The target was an Rrf2 family transcriptional regulator from Candidatus Wirthbacteria.

Target sequence: MKLTTEEGYALRAMVFLAKQTEEDHAFSLTEIAKVEKLPLHFLEQIFIKLRRQELVISLRGALGGYRLSRPAELISAFDVMQAVGDTVSLLDCNRDFCPQGDCSMSPFLLKLQHTITTTLQGTSLHALANPTL

Starting binder sequence: GRRRSRRSRRSRRERRKFIRYLRKIIRFLEDLFDFASKNGEDITNNPWAELRQAYREVKSILKKLQ

Computed backbone of the complex, before any changes:
Amino acid sequence: MKLTTEEGYALRAMVFLAKQTEEDHAFSLTEIAKVEKLPLHFLEQIFIKLRRQELVISLRGALGGYRLSRPAELISAFDVMQAVGDTVSLLDCNRDFCPQGDCSMSPFLLKLQHTITTTLQGTSLHALANPTL
Amino acid sequence: GRRRSRRSRRSRRERRKFIRYLRKIIRFLEDLFDFASKNGEDITNNPWAELRQAYREVKSILKKLQ
Repeated sequence: MKLTTEEGYALRAMVFLAKQTEEDHAFSLTEIAKVEKLPLHFLEQIFIKLRRQELVISLRGALGGYRLSRPAELISAFDVMQAVGDTVSLLDCNRDFCPQGDCSMSPFLLKLQHTITTTLQGTSLHALANPTL
Repeated sequence: GRRRSRRSRRSRRERRKFIRYLRKIIRFLEDLFDFASKNGEDITNNPWAELRQAYREVKSILKKLQ
């Protein structure tokens, strides 16, 4: 995966949860790992971060596991990637990346960064789970 | 001269850093388009269309720098 491993795995796991139509049902990390063929150890680390950012909630007991904290339409791909990865740092343009100290590329890189951020913020988990025809 | 050589080495190092940065952006965008496409997003419409145009521009810039 050319995204960071955590970002890619987090997006896949969250889209899986967004595809589930049964309200109040939670999915264990073992179930998610099996269906999405993801390493369980990575999911454990990822879901700590997702829960910390309140994108998922955990439930205990026999019906324990994770579900989305709010409707999938209210969680963006950007929210997920920001919670688990360092996408903002990767996309940041700073003076250290200007080849000759010249800022001639800065407007282009700033526009690129804005376009990436806007696209991801405008892409909900609902949209990713329910493709349009 | 010696001053030209020193500036030339710094300029090449900064250029290499920038090339690596552009390559990381290109890889990230390719992964993002692949993920979106596999999940049924229509990447020919906005806002994806604007991002695809930016991607082509980054590739063009990288080609000129190499």

All structures and binding outcomes described here were predicted by computation, and none was measured.

## Candidate 1

The edits p.Glu14Ser, p.Leu22Lys and p.Phe28Tyr, all in the binder's first helix, were together predicted to be damaging. Ser14 only grazed the target's Pro99, where glutamate had packed, and position 22 stayed marginal. Tyr28 kept the target's Leu3 and Leu90 and gained Lys2, but left Met81 and Ile116. The starting sequence remained the working design.

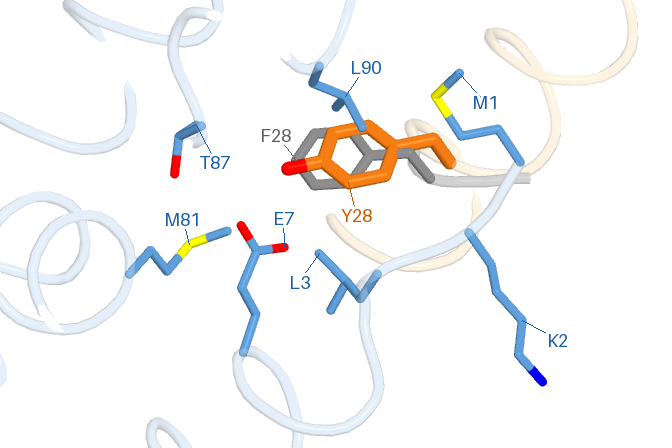
The edit p.Phe28Tyr near the target's Lys2, Leu3, Met81 and Leu90, with the old side chain gray, the new one orange and target residues blue. Each close-up shows one of several predicted models, with close polar atoms joined by dashes; the text goes by what most predictions agree on, which may be fewer bonds.

## Candidate 2

Predicted affinity fell with p.Arg15Lys and p.Trp48Arg. Binder position 15 made no lasting contact in either form. In the second helix, Trp48 had lain against the target's Thr119 and Thr123, whereas arginine found no steady partner, and nearby Leu51 lost the target's Thr115. Losing the broad indole surface was the likelier cause, and neither edit was kept.

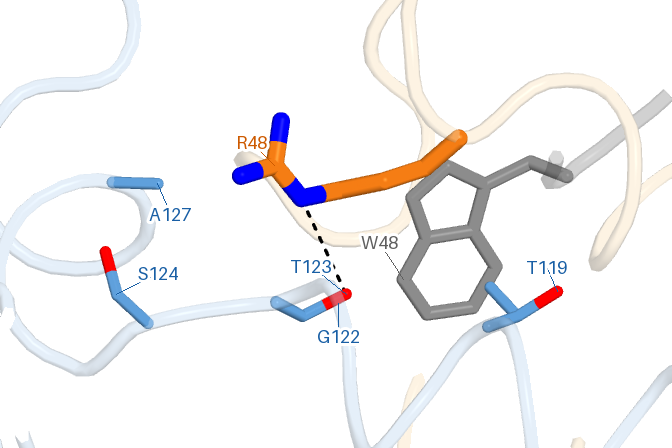
The edit p.Trp48Arg beside the target's Thr119 and Thr123.

## Candidate 3

A candidate carrying p.Glu14Asn, p.Phe35Val and p.Glu41Asp was inferior by the score and was dropped. Asn14 let go of the target's Pro99. Val35 touched the target's Arg12 and Val15 but lacked phenylalanine's contacts with Leu11 and Leu128. In the loop between the binder's helices, Asp41 exchanged the target's Leu128 for Pro131. The shorter side chains probably left these leucines less well covered.

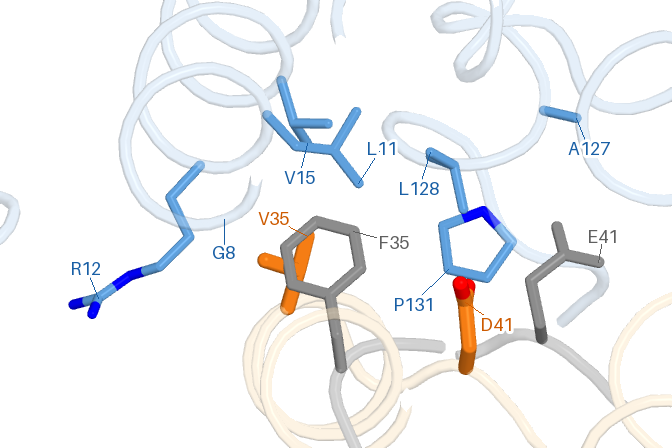
The edits p.Phe35Val and p.Glu41Asp near the target's Leu11, Arg12, Val15, Leu128 and Pro131.

## Candidate 4

With p.Lys24Glu, p.Phe28Tyr and p.Glu41Arg, the binder was predicted to bind more tightly, and it became the working design. Lys24 had lacked a stable partner, but Glu24 hydrogen-bonded to the backbone of the target's Met1. Tyr28 packed against the target's first three residues and retained Ile116. Arg41 kept the target's Leu128 and added hydrogen bonds to the backbone of Ala127, Asn130 and Pro131, a role suited to its long reach and guanidinium group. Because Tyr28 had also appeared in candidate 1, it evidently did not ensure a gain.

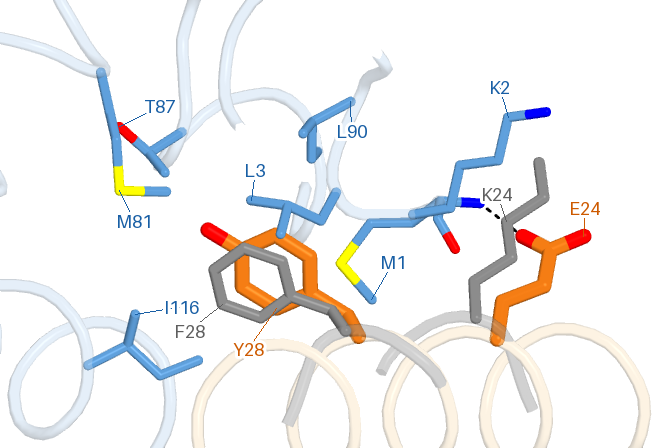
The edits p.Phe28Tyr and p.Lys24Glu beside the target's Met1, Lys2, Leu3 and Ile116.

## Candidate 5

The combination of p.Arg41Gln, p.Leu51Phe and p.Val58Leu was predicted to be severely damaging and was discarded. No reliable binding geometry emerged, so the new contacts could not be read. The edits replaced the loop's hydrogen-bonding arginine and enlarged two second-helix residues: Leu51, which had met the target's Thr115, Ile116 and Thr119, and Val58, which had met its Phe108. Crowding was possible but unproven.

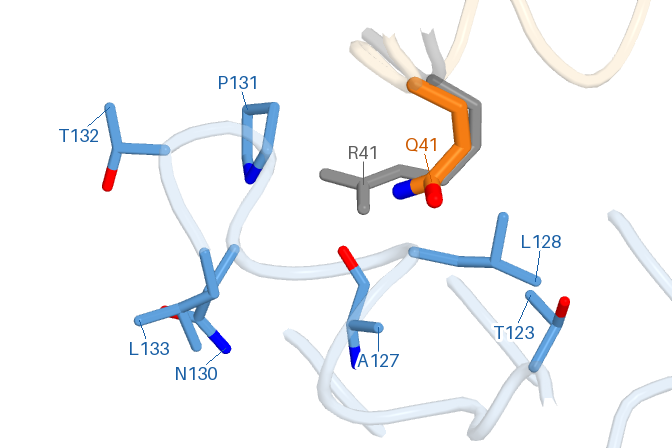
The edit p.Arg41Gln, with the target's Ala127, Leu128, Asn130 and Pro131.

## Candidate 6

Predicted affinity fell steeply with p.Arg41Lys and p.Glu57Leu, and the working design stood. Leu57 rested on the target's Phe108, as glutamate had. Lys41 preserved the positive charge but lost arginine's backbone hydrogen bonds and merely brushed the target's Ala127. Charge alone therefore seemed insufficient to hold the binder's loop against this segment.

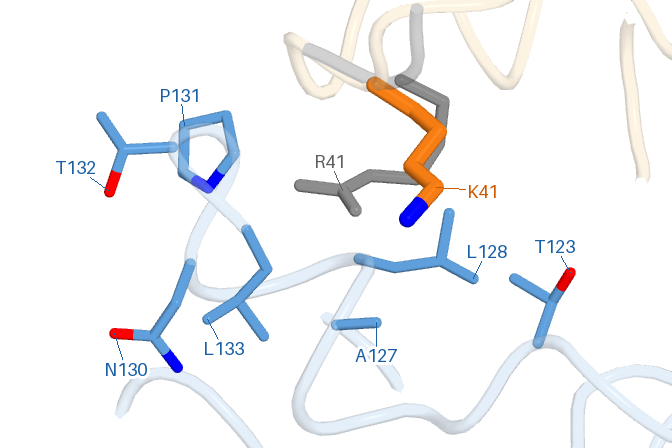
The edit p.Arg41Lys near the target's Ala127, Leu128, Asn130 and Pro131.

## Candidate 7

The pair p.Phe18Tyr and p.Phe35Asn was far inferior by the score and was not retained. Tyr18 kept phenylalanine's contacts with the target's Phe97 and Met105. Asn35, however, only skimmed the target's Gly8, Leu11 and Arg12, where Phe35 had packed against Leu11 and Leu128. The binder's Asn39 also lost that Leu128 contact. A small polar amide facing leucines was the more evident liability, although a cost from the tyrosine hydroxyl could not be excluded.

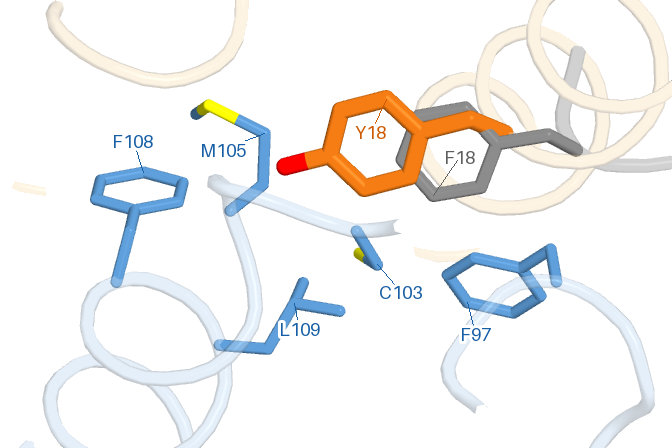
The edit p.Phe18Tyr beside the target's Phe97 and Met105.

## Candidate 8

The edits p.Tyr21Trp and p.Asn39Phe were predicted to be advantageous, and both entered the working design. Trp21 packed against the target's Leu90, whereas tyrosine had met Leu109. At the end of the binder's first helix, Phe39 kept asparagine's contact with the target's Leu128 and extended to Arg12 and Val15. An aromatic ring plausibly suited this surface of aliphatic side chains and an arginine stem better than an amide did.

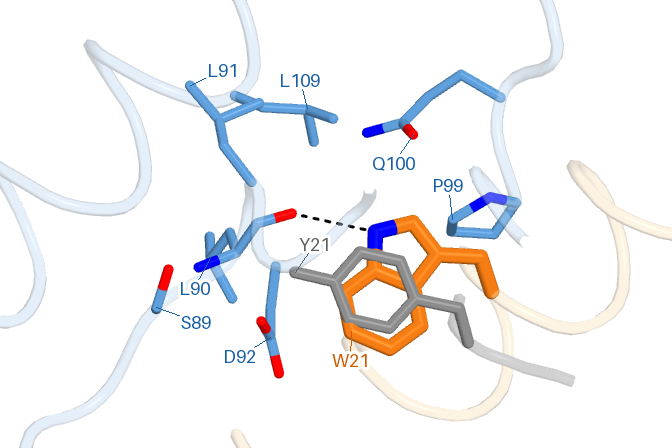
The edit p.Tyr21Trp near the target's Leu90 and Leu109.

## Candidate 9

With p.Tyr28Ala and p.Phe39Ile, the binder was predicted to bind much more weakly, and both edits were rejected. The complex could not be modelled with confidence. Tyr28 had covered the target's Met1, Lys2, Leu3 and Ile116, and Phe39 its Arg12, Val15 and Leu128. Removing both rings probably stripped away too much packing surface, though their separate shares were unknown.

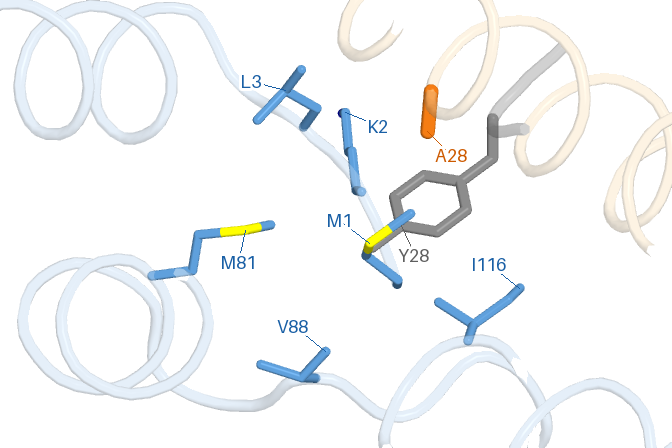
The edit p.Tyr28Ala, with the target's Met1, Lys2, Leu3 and Ile116.

## Candidate 10

Predicted affinity rose with p.Glu14Gln, p.Phe35Met and p.Arg41Met, which were all carried forward. Gln14 packed against the target's Phe97, where glutamate had only grazed Pro99. The binder's Lys17 formed a salt bridge with the target's Asp96, perhaps helped by the removal of a nearby negative charge.

Met35 kept the target's Leu11 but gave up Leu128, and the binder's Phe39 now reached that Leu11 too. Arg41 had by then packed only against the target's Ala127, whereas Met41 covered Ala127, Leu128 and Pro131. Flexible nonpolar side chains appeared to fit this patch, but no edit was tested alone.

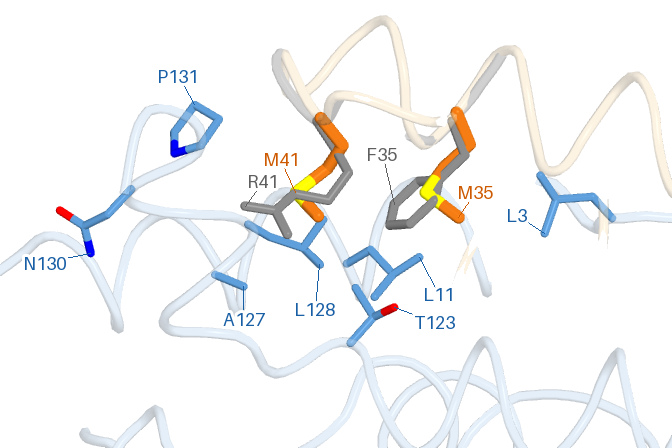
The edits p.Arg41Met and p.Phe35Met near the target's Leu11, Ala127, Leu128 and Pro131.

## Candidate 11

The edits p.Gly1His, p.Ser5Ala and p.Arg10Leu were predicted to be tolerated, with no clear gain, and were not adopted. Binder positions 1 and 5 had no steady target contact before or after. Leu10 reached the target's Phe97, which arginine had not, but this extra contact at the edge of the interface brought no evident benefit.

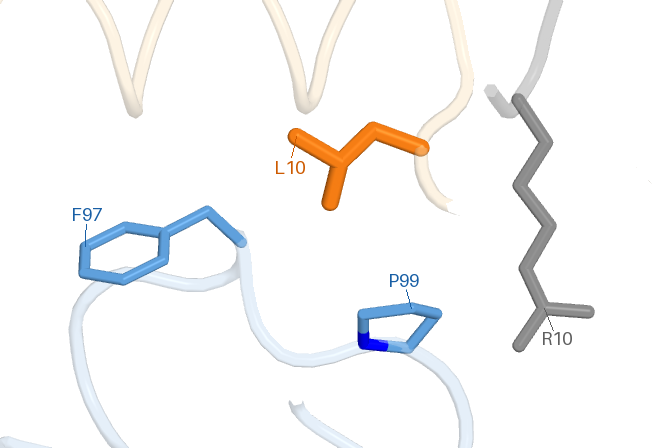
The edit p.Arg10Leu near the target's Phe97 and Pro99, with the old binder laid onto the new pose.

## Candidate 12

Predicted affinity was essentially unchanged by p.Gly1His, p.Arg3Ile and p.Trp21Tyr, so the working design stayed. The first two edits lay outside the contact surface. In the working design, Trp21 touched the target's Met1, Leu90, Arg95 and Phe97 and hydrogen-bonded to the Leu90 backbone. Tyr21 preserved that bond and the packing with Leu90 and Phe97, and added the target's Leu109. Either ring, each bearing a hydrogen-bond donor, seemed adequate.

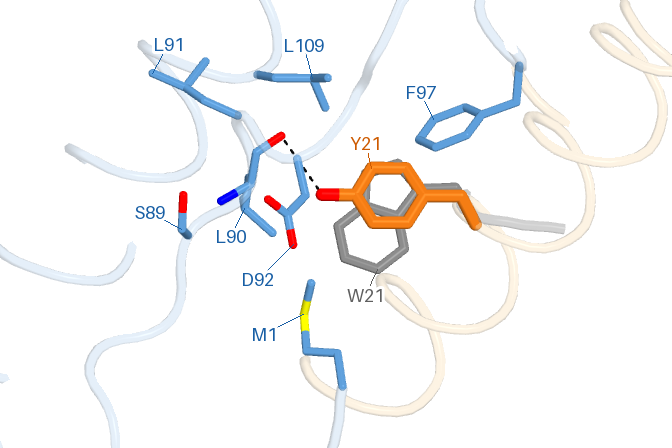
The edit p.Trp21Tyr among the target's Met1, Leu90, Phe97 and Leu109.

## Candidate 13

Together, p.Phe18Ile, p.Phe39Trp and p.Leu51Ile were predicted to be strongly damaging and were set aside. Ile18 lost the target's Met105 and scarcely reached Phe97, while the binder's Lys17 stopped packing against the target's Asp96. The bulkier Trp39 retained the target's Leu11, Arg12 and Leu128 but not Val15. Ile51 kept leucine's partners. The short, branched residue at position 18 was a plausible cause, though the other edits may have contributed.

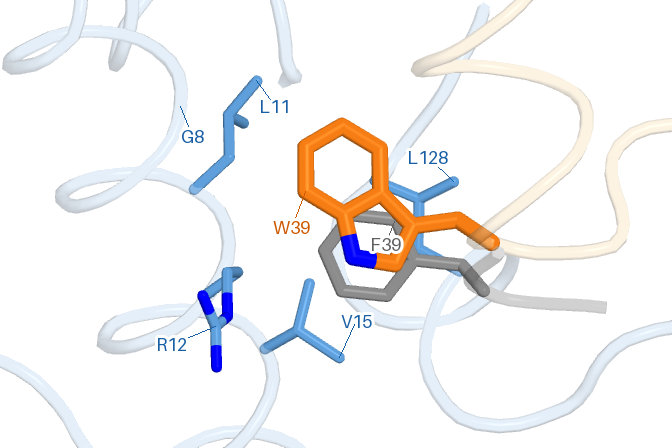
The edit p.Phe39Trp beside the target's Leu11, Arg12, Val15 and Leu128.

## Candidate 14

The edits p.Arg3Ile and p.Arg7Val were neutral by the score and were not kept. Neither position, near the binder's N-terminus, engaged the target steadily in either form, so these positive charges appeared dispensable. The binder's distant Ile61 lost its contact with the target's Met105 without an obvious penalty.

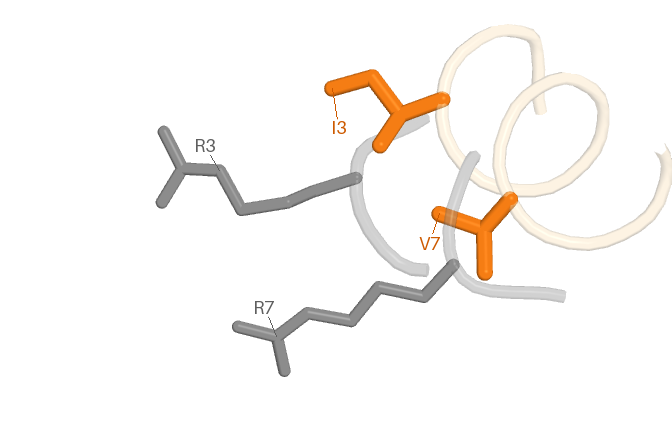
The edits p.Arg3Ile and p.Arg7Val, with no target residue close enough to be drawn.

## Candidate 15

A candidate with p.Phe39Tyr, p.Val58Phe and p.Ile61Leu was predicted to bind more weakly and was dropped. Tyr39 held the target's Val15 and Leu128 but lost Leu11 and Arg12. In the second helix, Phe58 met the target's Leu109 and Leu112 instead of Phe108, and Leu61 kept Phe108 but lost Met105. The salt bridge between binder Lys17 and target Asp96 also vanished. The larger residue at position 58 may have disturbed how the helices sat.

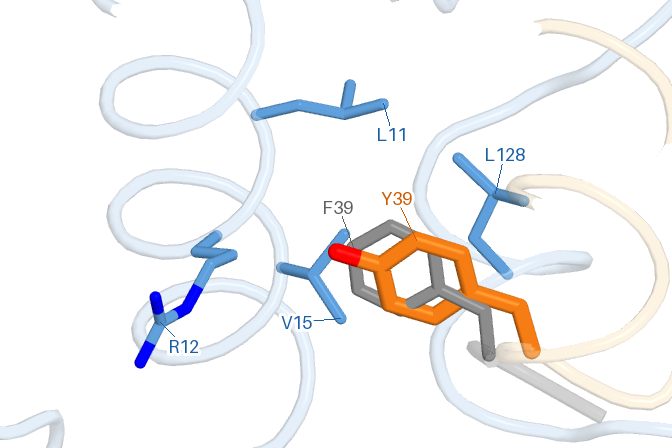
The edit p.Phe39Tyr near the target's Leu11, Arg12, Val15 and Leu128.

## Candidate 16

The set p.Gln14Glu, p.Phe18Trp and p.Phe39Tyr was predicted to be tolerated, leaving the working design in place. Glu14 returned from the target's Phe97 to Pro99, the salt bridge to its Asp96 disappeared, and Tyr39 again lost its Leu11 and Arg12. Trp18, however, kept phenylalanine's partners, added the target's Cys103 and Leu109, and hydrogen-bonded to the backbone of its Phe97. The indole may have offset the losses elsewhere.

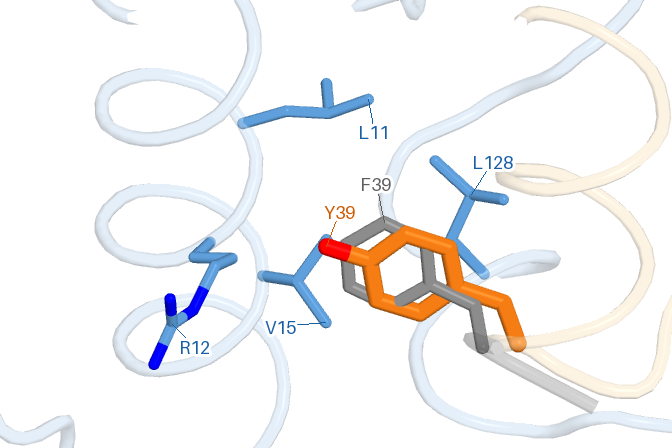
The edit p.Phe39Tyr, with the target's Leu11, Arg12, Val15 and Leu128.

## Candidate 17

With p.Gly1His and p.Trp21Tyr, predicted affinity held level, and neither edit was adopted. His1 made no lasting contact. Tyr21 reproduced tryptophan's backbone hydrogen bond to the target's Leu90 and most of its packing, trading the target's Met1 for Leu109. This equivalence suggested that Phe39 had supplied much of the gain in candidate 8, although the background had since changed.

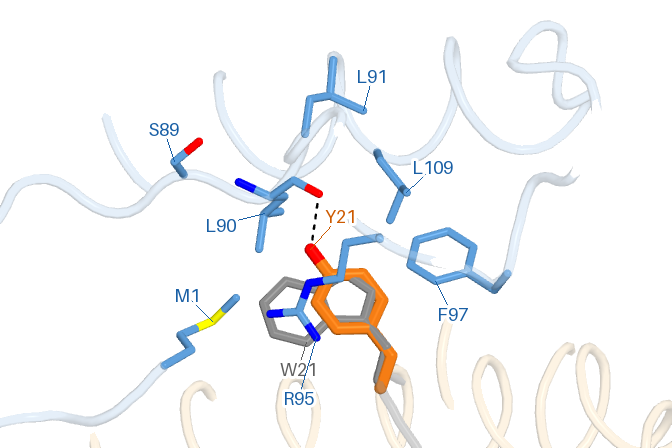
The edit p.Trp21Tyr beside the target's Met1, Leu90, Arg95, Phe97 and Leu109.

## Candidate 18

The edits p.Leu29Gln, p.Phe39His and p.Val58Ile were inferior by the score and were rejected. In the first helix, Leu29 had packed against the target's Ile116, whereas Gln29 only brushed Leu112. His39 kept the target's Arg12, Val15 and Leu128 but lost Leu11. Ile58 retained the target's Phe108 and added Leu112. Placing polar groups against two largely hydrophobic sites probably outweighed that addition.

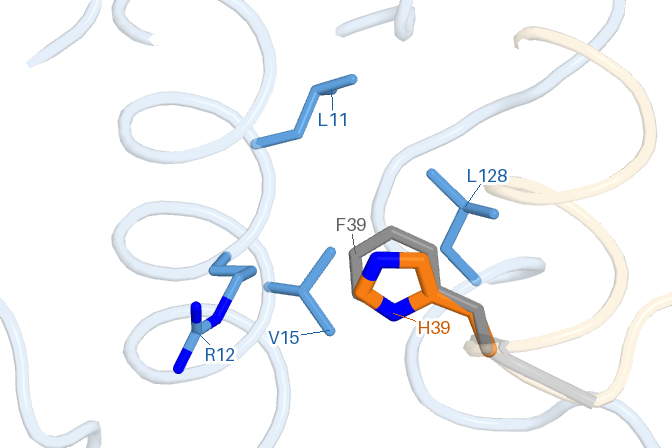
The edit p.Phe39His near the target's Leu11, Arg12, Val15 and Leu128.

## Candidate 19

Predicted affinity fell with p.Phe18Leu, p.Tyr28Phe and p.Ile61Phe, and none was kept. Leu18 lost the target's Phe97 and only grazed Met105, echoing the isoleucine of candidate 13. Phe28 preserved tyrosine's partners and added the target's Thr87, while Phe61 kept the target's Met105 but left Phe108. The salt bridge from binder Lys17 was lost as well. Weakened packing at positions 18 and 61 seemed a likelier explanation than the missing hydroxyl.

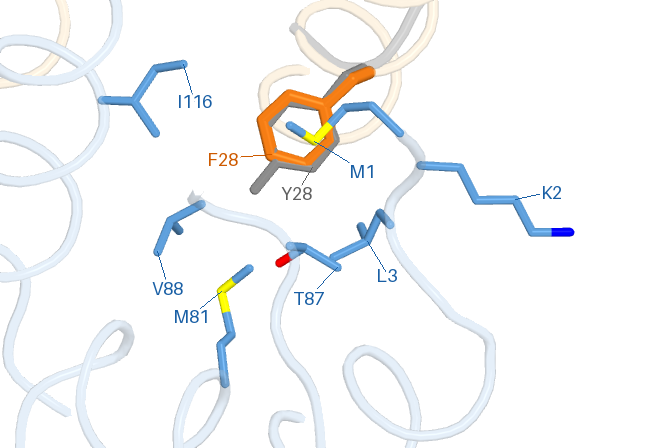
The edit p.Tyr28Phe beside the target's Met1, Lys2, Leu3, Thr87 and Ile116.

## The resulting design

Candidate 10 was the best overall. It was predicted to bind far more tightly than the starting binder, with a confidently modelled interface, and carried p.Glu14Gln, p.Tyr21Trp, p.Lys24Glu, p.Phe28Tyr, p.Phe35Met, p.Asn39Phe and p.Glu41Met.

Final binder sequence: GRRRSRRSRRSRRQRRKFIRWLREIIRYLEDLFDMASKFGMDITNNPWAELRQAYREVKSILKKLQ

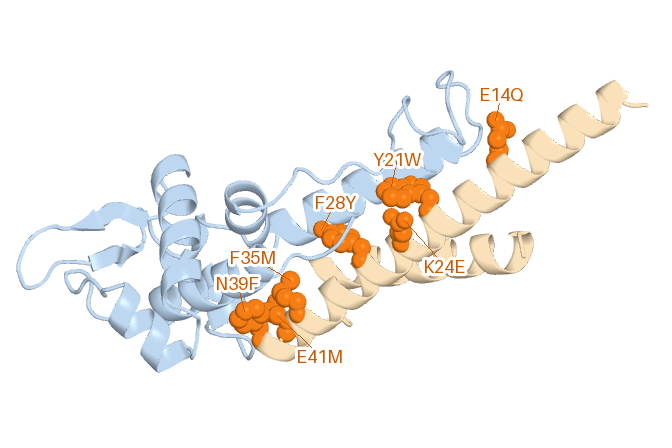
The whole final complex, with the target pale blue, the binder pale orange and side chains that differ from the start as orange spheres.

## What the predictions favored

The predictions favored a largely hydrophobic interface, with aromatic residues along the binder's first helix. These were phenylalanine or possibly tryptophan at 18, against the target's Phe97 and Met105; tryptophan or tyrosine at 21, bonded to its Leu90 backbone; tyrosine or perhaps phenylalanine at 28, against its N-terminus and Ile116; and phenylalanine at 39, over its Leu11, Arg12, Val15 and Leu128. Methionines at binder positions 35 and 41 completed that last patch, and Gln14 accompanied a salt bridge from Lys17 to the target's Asp96.

The binder's Leu29, Trp48, Leu51, Val58 and Ile61 lined the target helix running from Met105 to Leu120, and no candidate that replaced them improved. Edits near the binder's N-terminus made little difference.

Since edits always came in groups, the cautions were inferences. The predictions disfavored aliphatic residues at binder position 18, alanine at 28, valine or asparagine at 35, polar groups at 29, and arginine at 48. They also argued against isoleucine, histidine or tryptophan at 39, aspartate, glutamine or lysine at 41, and added bulk at 51, 58 or 61.